A minibinder for ribosomal RNA methyltransferase H

We begin on the surface of ribosomal RNA large subunit methyltransferase H, a bacterial protein from the Terrabacteria group. The patch our binder covers consists mainly of two helices and an adjoining loop, and it mixes hydrophobic side chains with charged ones. The binder has 93 residues and meets this patch chiefly through its second and third helices and the loop between them. Every structure and binding effect here is computed, and none is measured.

Here is the target: MKKLWILSVGTIKETYLTSGIAEYAKRLKPYFDLEIVEVAEETCKKKPSEGDILQIQAEEGKRLLAKIPDRAWIYVLDQEGTQLTSLEFSSLLEKSLTYQNEAIAFVIGGSWGLSQAVKERAKSRLSFSRLTFPHQLMRLIFLEQLYRAVSIIHNSDYHK

Here is the starting binder: GRERFAERLRPEFAKIMQAALEEEGVDAEELAALQVDFMVEFMANLAYDLNGNFIATDDYDDEESAFEFSKRFYGGVLKMWVKHEKELEERAQ

Computed backbone of the complex, before any changes:
Amino acid sequence: MKKLWILSVGTIKETYLTSGIAEYAKRLKPYFDLEIVEVAEETCKKKPSEGDILQIQAEEGKRLLAKIPDRAWIYVLDQEGTQLTSLEFSSLLEKSLTYQNEAIAFVIGGSWGLSQAVKERAKSRLSFSRLTFPHQLMRLIFLEQLYRAVSIIHNSDYHK
Amino acid sequence: GRERFAERLRPEFAKIMQAALEEEGVDAEELAALQVDFMVEFMANLAYDLNGNFIATDDYDDEESAFEFSKRFYGGVLKMWVKHEKELEERAQ
Repeated sequence: MKKLWILSVGTIKETYLTSGIAEYAKRLKPYFDLEIVEVAEETCKKKPSEGDILQIQAEEGKRLLAKIPDRAWIYVLDQEGTQLTSLEFSSLLEKSLTYQNEAIAFVIGGSWGLSQAVKERAKSRLSFSRLTFPHQLMRLIFLEQLYRAVSIIHNSDYHK
Repeated sequence: GRERFAERLRPEFAKIMQAALEEEGVDAEELAALQVDFMVEFMANLAYDLNGNFIATDDYDDEESAFEFSKRFYGGVLKMWVKHEKELEERAQ
């Protein structure tokens, strides 16, 4: 079973979000050995400077990279990334599962986004919506998109 | 099924969003419409699989309870989103 990592910054405290995440993790278990990892969010002043924001991103990025397997294929979720439909994401996921023996890692930044170092390590920067959501909600949204993608792959393979 | 569920949710989510925009005095109707559409589809995908089969969860076990849950869920999401945006504005000042 393929190992799939989902790494994100911060802890989710809202019960409805954690319940939804748990539900999608349950739906995904037949398809993946999931590793869902949270790293600590960096403390932010009320009025952070541009330099403060860069430092926050850098510290959170170091925490993320320290948790990712050295040879993992890394995708970052980034509003500025390549926008994919569910069919396009399912095709990308299926190709990654077929051609890559290394673990696949999806990375979600914190409130201020990801550092340049994390983005440069990534194979692709992906987006599923032009909308900007709180980063905690993005975790749940991504899990739904992942479930939809594997459902598309599974249905196609079943009929062949 | 899923399409009827999504169609039922859309006006309810639009009402919830419109009330939130009026309460906060925000003029963002285009982005609000996009967010409503996105969240309606999100809830339909939680309640139904790609084959149109209903999926019960710990939070609901039929379409009507899923509908009521979806309205409460969206209300919570909007409160979290508004709070987050206000905190970011305070941090930027």

A script chooses the substitutions, and each design is built on the best so far, which we call the current lead.

Design 1. We start with Gly76Lys in the binder's third helix, where the glycine backbone makes a hydrogen bond to the target's Tyr16. In this variant, the bond with the target is predicted to be stronger than in the starting binder. The lysine rests against Tyr16 in place of that hydrogen bond, although the binder's Phe42 and Phe73 give up some packing. The likely gain is that a long side chain can cover an aromatic ring, and lysine also suits a helix better than glycine does. This becomes the current lead.

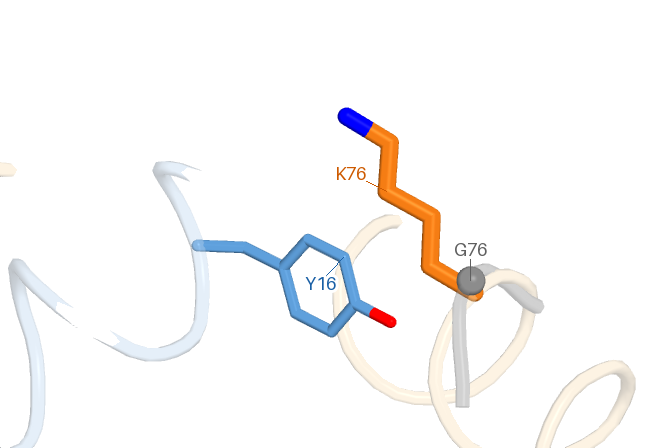
Gly76Lys beside the target's Tyr16, with the old side chain in gray, the new one in orange and target residues in blue, as in all the close-ups. Only one of the repeated predictions is pictured each time, with dashes for its possible hydrogen bonds; the text follows the consensus of the predictions, so the two can differ.

Design 2. Next come Glu30Arg, Phe38Leu and Glu85Arg. In the second helix, Glu30 forms a salt bridge with the target's Arg130, and Phe38 lies against its Ser129, Leu131, Phe133 and Ile141. In the third, Glu85 hydrogen-bonds to the target's Thr132. When you put these substitutions into the binder, predicted affinity falls. Neither arginine finds a lasting partner, and Leu38 reaches only Phe133 and Ile141. Lost polar contacts and a smaller hydrophobic side chain could both contribute. We keep the current lead.

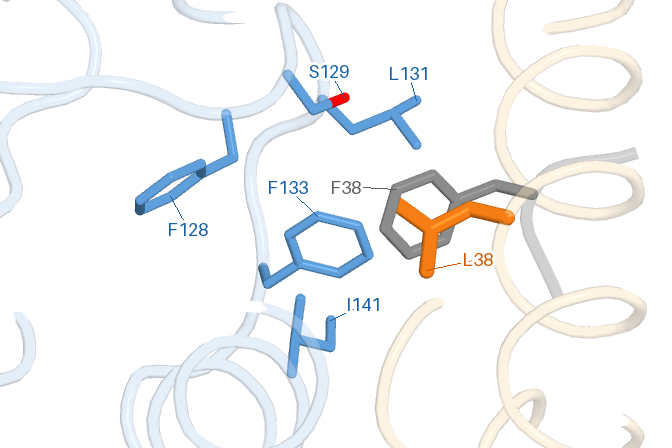
Phe38Leu with the target's Ser129, Leu131, Phe133 and Ile141.

Design 3. Now we pair Phe38Ser with Leu46Val. Phe38 occupies that same largely hydrophobic patch, while Leu46, farther along the second helix, leans on the target's Tyr24 and makes a backbone hydrogen bond to its Arg27. This variant is predicted to be a weaker binder than the current lead. Val46 preserves the leucine's contacts, but Ser38 only grazes Leu131. A small polar residue probably leaves the patch uncovered, though valine, which is less comfortable in a helix, may share the cost. Neither substitution is kept.

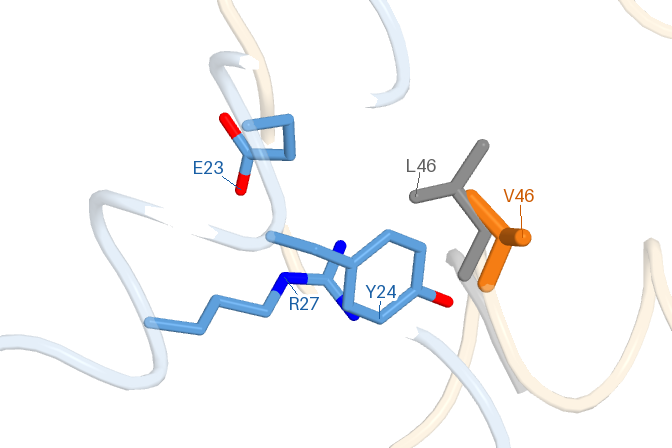
Leu46Val near the target's Glu23, Tyr24 and Arg27.

Design 4. Here we change two neighbours in the second helix, with Leu34Glu and Gln35Phe. Both original residues touch the target's Leu131. Predicted binding improves after these substitutions. Glu34 still touches Leu131, and it now lies along the target's Arg130 and forms a salt bridge with it. Phe35 covers both Leu131 and Phe133. The pair seems to match the target's loop, with an acid at its basic residue and a ring at its hydrophobic ones, but we cannot divide the credit. Both join Lys76 in the current lead.

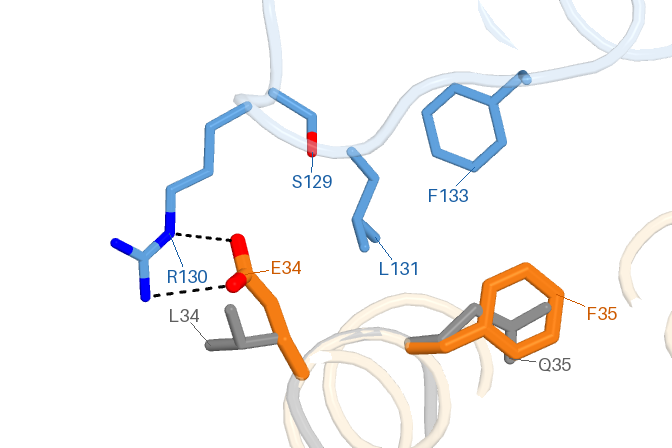
Leu34Glu and Gln35Phe with the target's Arg130, Leu131 and Phe133.

Design 5. We turn to Phe35Arg, Leu46Trp and His84Leu. Phe35 covers the target's Leu131 and Phe133, Leu46 meets its Tyr24 and Arg27, and His84, in the third helix, sits against its Thr132, Phe133 and Pro134. In this variant, the modelled bond with the target is about as strong as in the current lead. Arg35 retains only Leu131 and Leu84 only Pro134, whereas Trp46 spreads over Gly20, Tyr24 and Leu140 and adds a backbone hydrogen bond to Tyr24. The larger ring may offset the losses at the target's loop. The current lead stays.

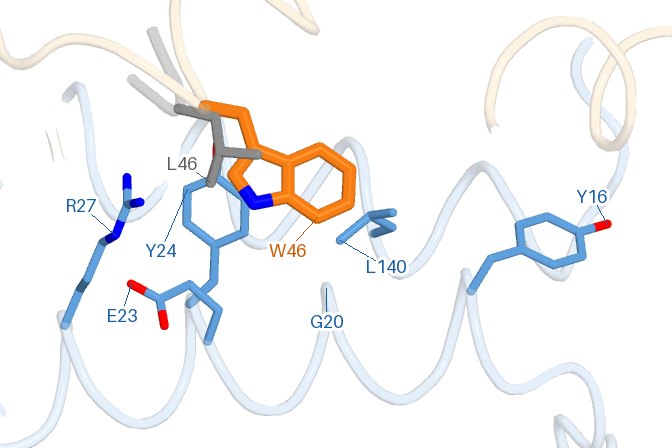
Leu46Trp among the target's Gly20, Tyr24, Arg27 and Leu140.

Design 6. Consider Asn51Tyr, in the loop between the binder's second and third helices. The asparagine just brushes the target's Asn155. When you put this substitution into the binder, predicted affinity falls sharply. Tyr51 has no stable contact with the target. Nearby, the binder's Leu46 and Ile55 lose their contacts with the target's Arg27, and Leu50 leaves its Ser151, while new contacts appear at its Tyr158. Asparagine can adopt backbone angles that are awkward for tyrosine, so it may be shaping the loop for its neighbours. We keep Asn51.

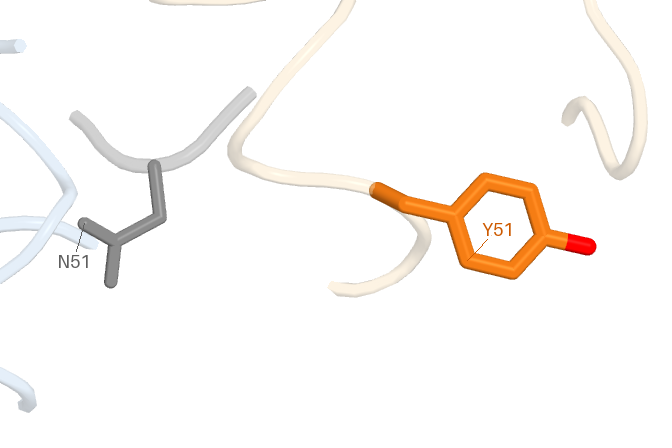
Asn51Tyr, with the old binder laid onto the new pose and no target residue near enough to be drawn.

Design 7. The substitutions here are Ile55Val, Ala56Ser and Phe73Leu. In the binder's loop, Ile55 rests on the target's Arg27 and Ala56 skims its Glu23. In the third helix, Phe73 touches the target's Tyr16 and Leu140. This variant is expected to be a much weaker binder than the current lead. Val55 makes only glancing contact, Ser56 has no steady partner, and Leu73 keeps Tyr16 alone. Some packing on the target's Arg130 and Leu131 also disappears. Shortening the side chains at 55 and 73 together may loosen the fit. We carry none of these forward.

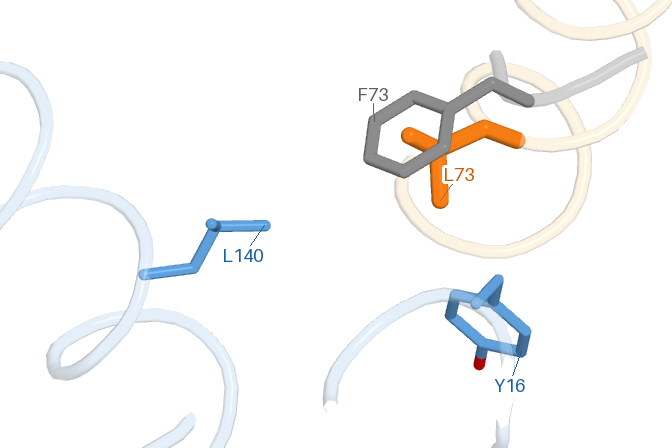
Phe73Leu with the target's Tyr16 and Leu140.

Design 8. Now take Leu31Ile, Glu34Ser and His84Glu, all facing the target's loop. Leu31 touches Leu131, Glu34 meets Leu131 and pairs with Arg130, and His84 spans Thr132 to Pro134. Computed binding deteriorates greatly after these substitutions. Ile31 scarcely reaches Leu131, Ser34 keeps Leu131 but has no salt bridge, and Glu84 touches only Pro134. The binder's Leu88 also leaves Thr132. Weakening several holds on the same loop is a plausible cause, and the current lead is unchanged.

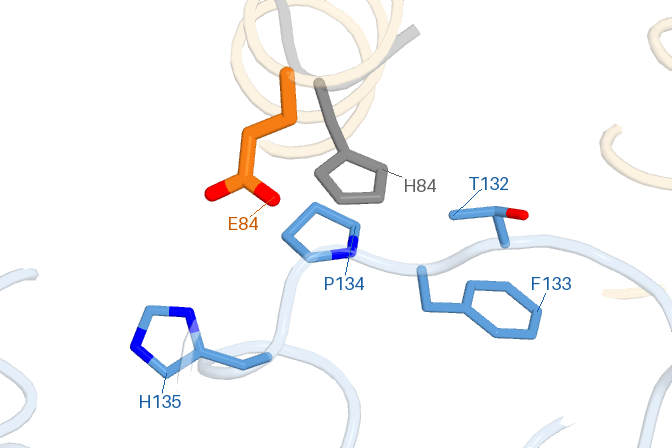
His84Glu beside the target's Thr132, Phe133, Pro134 and His135.

Design 9. We combine Phe35Trp with Arg91Ala. Phe35 lies on the target's Leu131 and Phe133, and Arg91, near the end of the third helix, lies on its Trp112. In this variant, the predicted bond with the target is weaker than in the current lead. Trp35 keeps the old contacts and extends to Leu137, but Ala91 no longer reaches Trp112. Arginine often pairs well with an aromatic face, so its removal may be the cost, though the bulkier tryptophan could also fit less well. Phe35 and Arg91 remain.

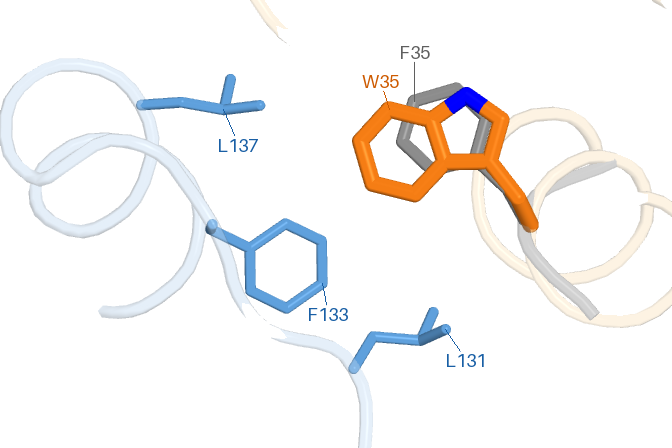
Phe35Trp with the target's Leu131, Phe133 and Leu137.

Design 10. Next are Leu50Glu and Lys76Pro. Leu50, in the binder's loop, nestles against the target's Ser151 and Ile152, and Lys76 covers its Tyr16. When you put this pair into the binder, modelled affinity drops steeply. Glu50 keeps Ser151 but loses Ile152, while Pro76 still touches Tyr16. Either could be responsible, since a charge is a poor partner for isoleucine and proline interrupts the hydrogen bonding of a helix. We discard both.

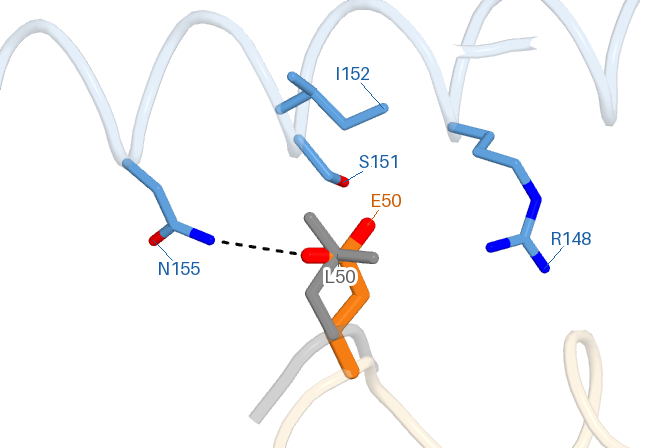
Leu50Glu near the target's Arg148, Ser151, Ile152 and Asn155.

Design 11. Here we have Phe38Met, Lys76Leu and Met80Leu. Phe38 sits in its patch around the target's Phe133, Lys76 is on its Tyr16, and Met80, in the third helix, touches its Glu14, Leu17 and Pro134. This variant is predicted to be little different from the current lead in binding. Met38 keeps Phe133 and Ile141, Leu80 keeps Pro134, and Leu76 both packs against Tyr16 and makes a backbone hydrogen bond to it. This suggests that position 76 need not be charged. Met38 has the same partners as Leu38 in design 2, so those contacts alone do not explain the different outcomes. The current lead stands.

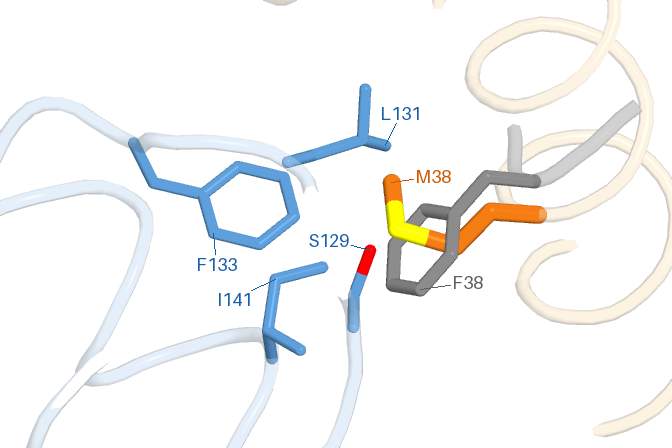
Phe38Met with the target's Ser129, Leu131, Phe133 and Ile141.

Design 12. We move to Phe35Val, Asn45Tyr and Leu50Trp. Phe35 covers the target's Leu131 and Phe133, Asn45 in the second helix hydrogen-bonds to its Glu144 and Arg148, and Leu50 meets its Ser151 and Ile152. Predicted binding deteriorates severely after these substitutions. Val35 loses Phe133. Tyr45 rests on Arg148 without either hydrogen bond, and Trp50 adds Arg148 to the leucine's partners. Two large rings may be crowding a charged site that a small amide suited, though the valine could contribute too. None is retained.

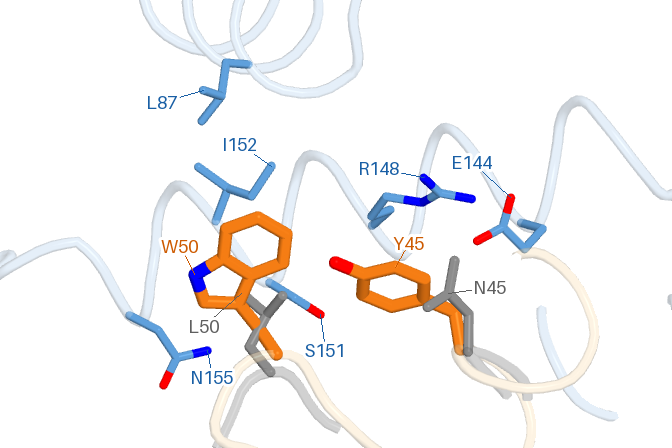
Leu50Trp and Asn45Tyr with the target's Glu144, Arg148, Ser151 and Ile152.

Design 13. Both Phe73Tyr and Met80Trp lie in the third helix. Phe73 touches the target's Tyr16 and Leu140, and Met80 touches its Glu14, Leu17 and Pro134. In this variant, the bond with the target is computed to be weaker than in the current lead. Tyr73 keeps only Tyr16. Trp80 retains Pro134 but trades Glu14 and Leu17 for Gln136 and Leu137, and the binder's Val77 comes away from Tyr16. The added bulk may shift the helix, though we cannot say which substitution matters more. We stay with the current lead.

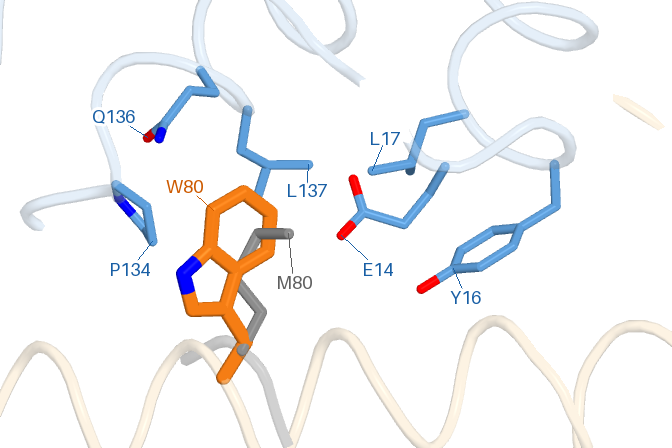
Met80Trp among the target's Glu14, Leu17, Pro134, Gln136 and Leu137.

Design 14. Now His84Ile, on its own. The histidine lies across the target's Thr132, Phe133 and Pro134. When you put isoleucine here, predicted affinity falls. Ile84 misses Phe133, and along the same helix Val77, Met80 and Arg91 lose the target's Tyr16, Leu17 and Trp112 respectively, although Phe73 gains packing. A flat ring may seat this helix better than a branched side chain. Leu84 also missed Phe133 in design 5, where Trp46 may have masked a cost. His84 stays.

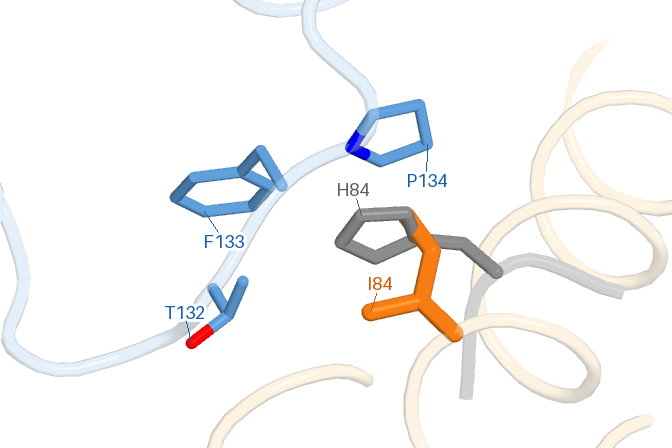
His84Ile against the target's Thr132, Phe133 and Pro134.

Design 15. We combine Glu41Asp, Leu46Phe and Phe73Trp. Glu41, in the second helix, has no steady target partner. Leu46 meets the target's Tyr24 and Arg27, and Phe73 meets its Tyr16 and Leu140. This variant is predicted to be a stronger binder than the current lead. Asp41 forms a salt bridge with the target's Arg148. Phe46 spreads across Gly20, Glu23 and Tyr24 while keeping the backbone hydrogen bond to Arg27. Trp73 gives up Leu140, as leucine and tyrosine did, but adds a hydrogen bond to the backbone of Tyr16 while still packing on it. Each could plausibly help, and all three are carried forward.

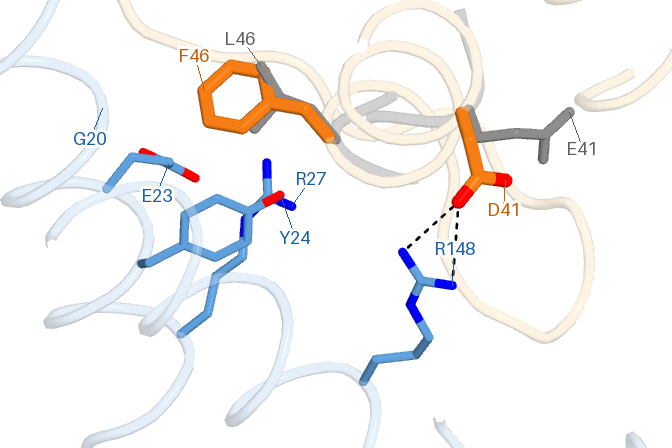
Leu46Phe and Glu41Asp with the target's Gly20, Glu23, Tyr24, Arg27 and Arg148.

That gives us the best design overall, carrying Leu34Glu, Gln35Phe, Glu41Asp, Leu46Phe, Phe73Trp and Gly76Lys. It is predicted to bind far better than the starting binder, and its modelled interface is a confident one.

Here is its sequence: GRERFAERLRPEFAKIMQAALEEEGVDAEELAAEFVDFMVDFMANFAYDLNGNFIATDDYDDEESAFEFSKRWYGKVLKMWVKHEKELEERAQ

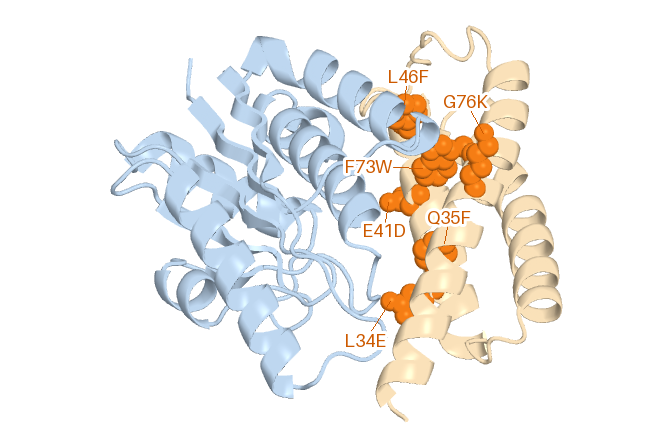
The whole final complex, with the target in pale blue, the binder in pale orange and the side chains that differ from the start as orange spheres.

So what does this target want? The predictions favor hydrophobic cover with well-placed acids beside it, though most of our evidence comes from combined substitutions. On the binder's second helix, they favor phenylalanine at 35 and 38 over the target's Leu131 and Phe133, with methionine a possible alternative at 38. They also favor an aromatic ring at 46 over its Gly20 and Tyr24, acids at 34 and 41 facing its Arg130 and Arg148, and a small amide at 45 for its Glu144.

On the third helix, the predictions favor Trp73 and a long, helix-friendly side chain at 76 against the target's Tyr16, His84 on its loop and Arg91 on its Trp112. In the binder's own loop, they favor keeping hydrophobic Leu50 and Ile55, along with Asn51, which matters despite hardly touching the target. They argue most directly against tyrosine at 51 and isoleucine at 84. With less certainty, they warn against serine at 34 or 38, glutamate at 50 or 84, proline at 76, and large rings at 45, 50 or 80.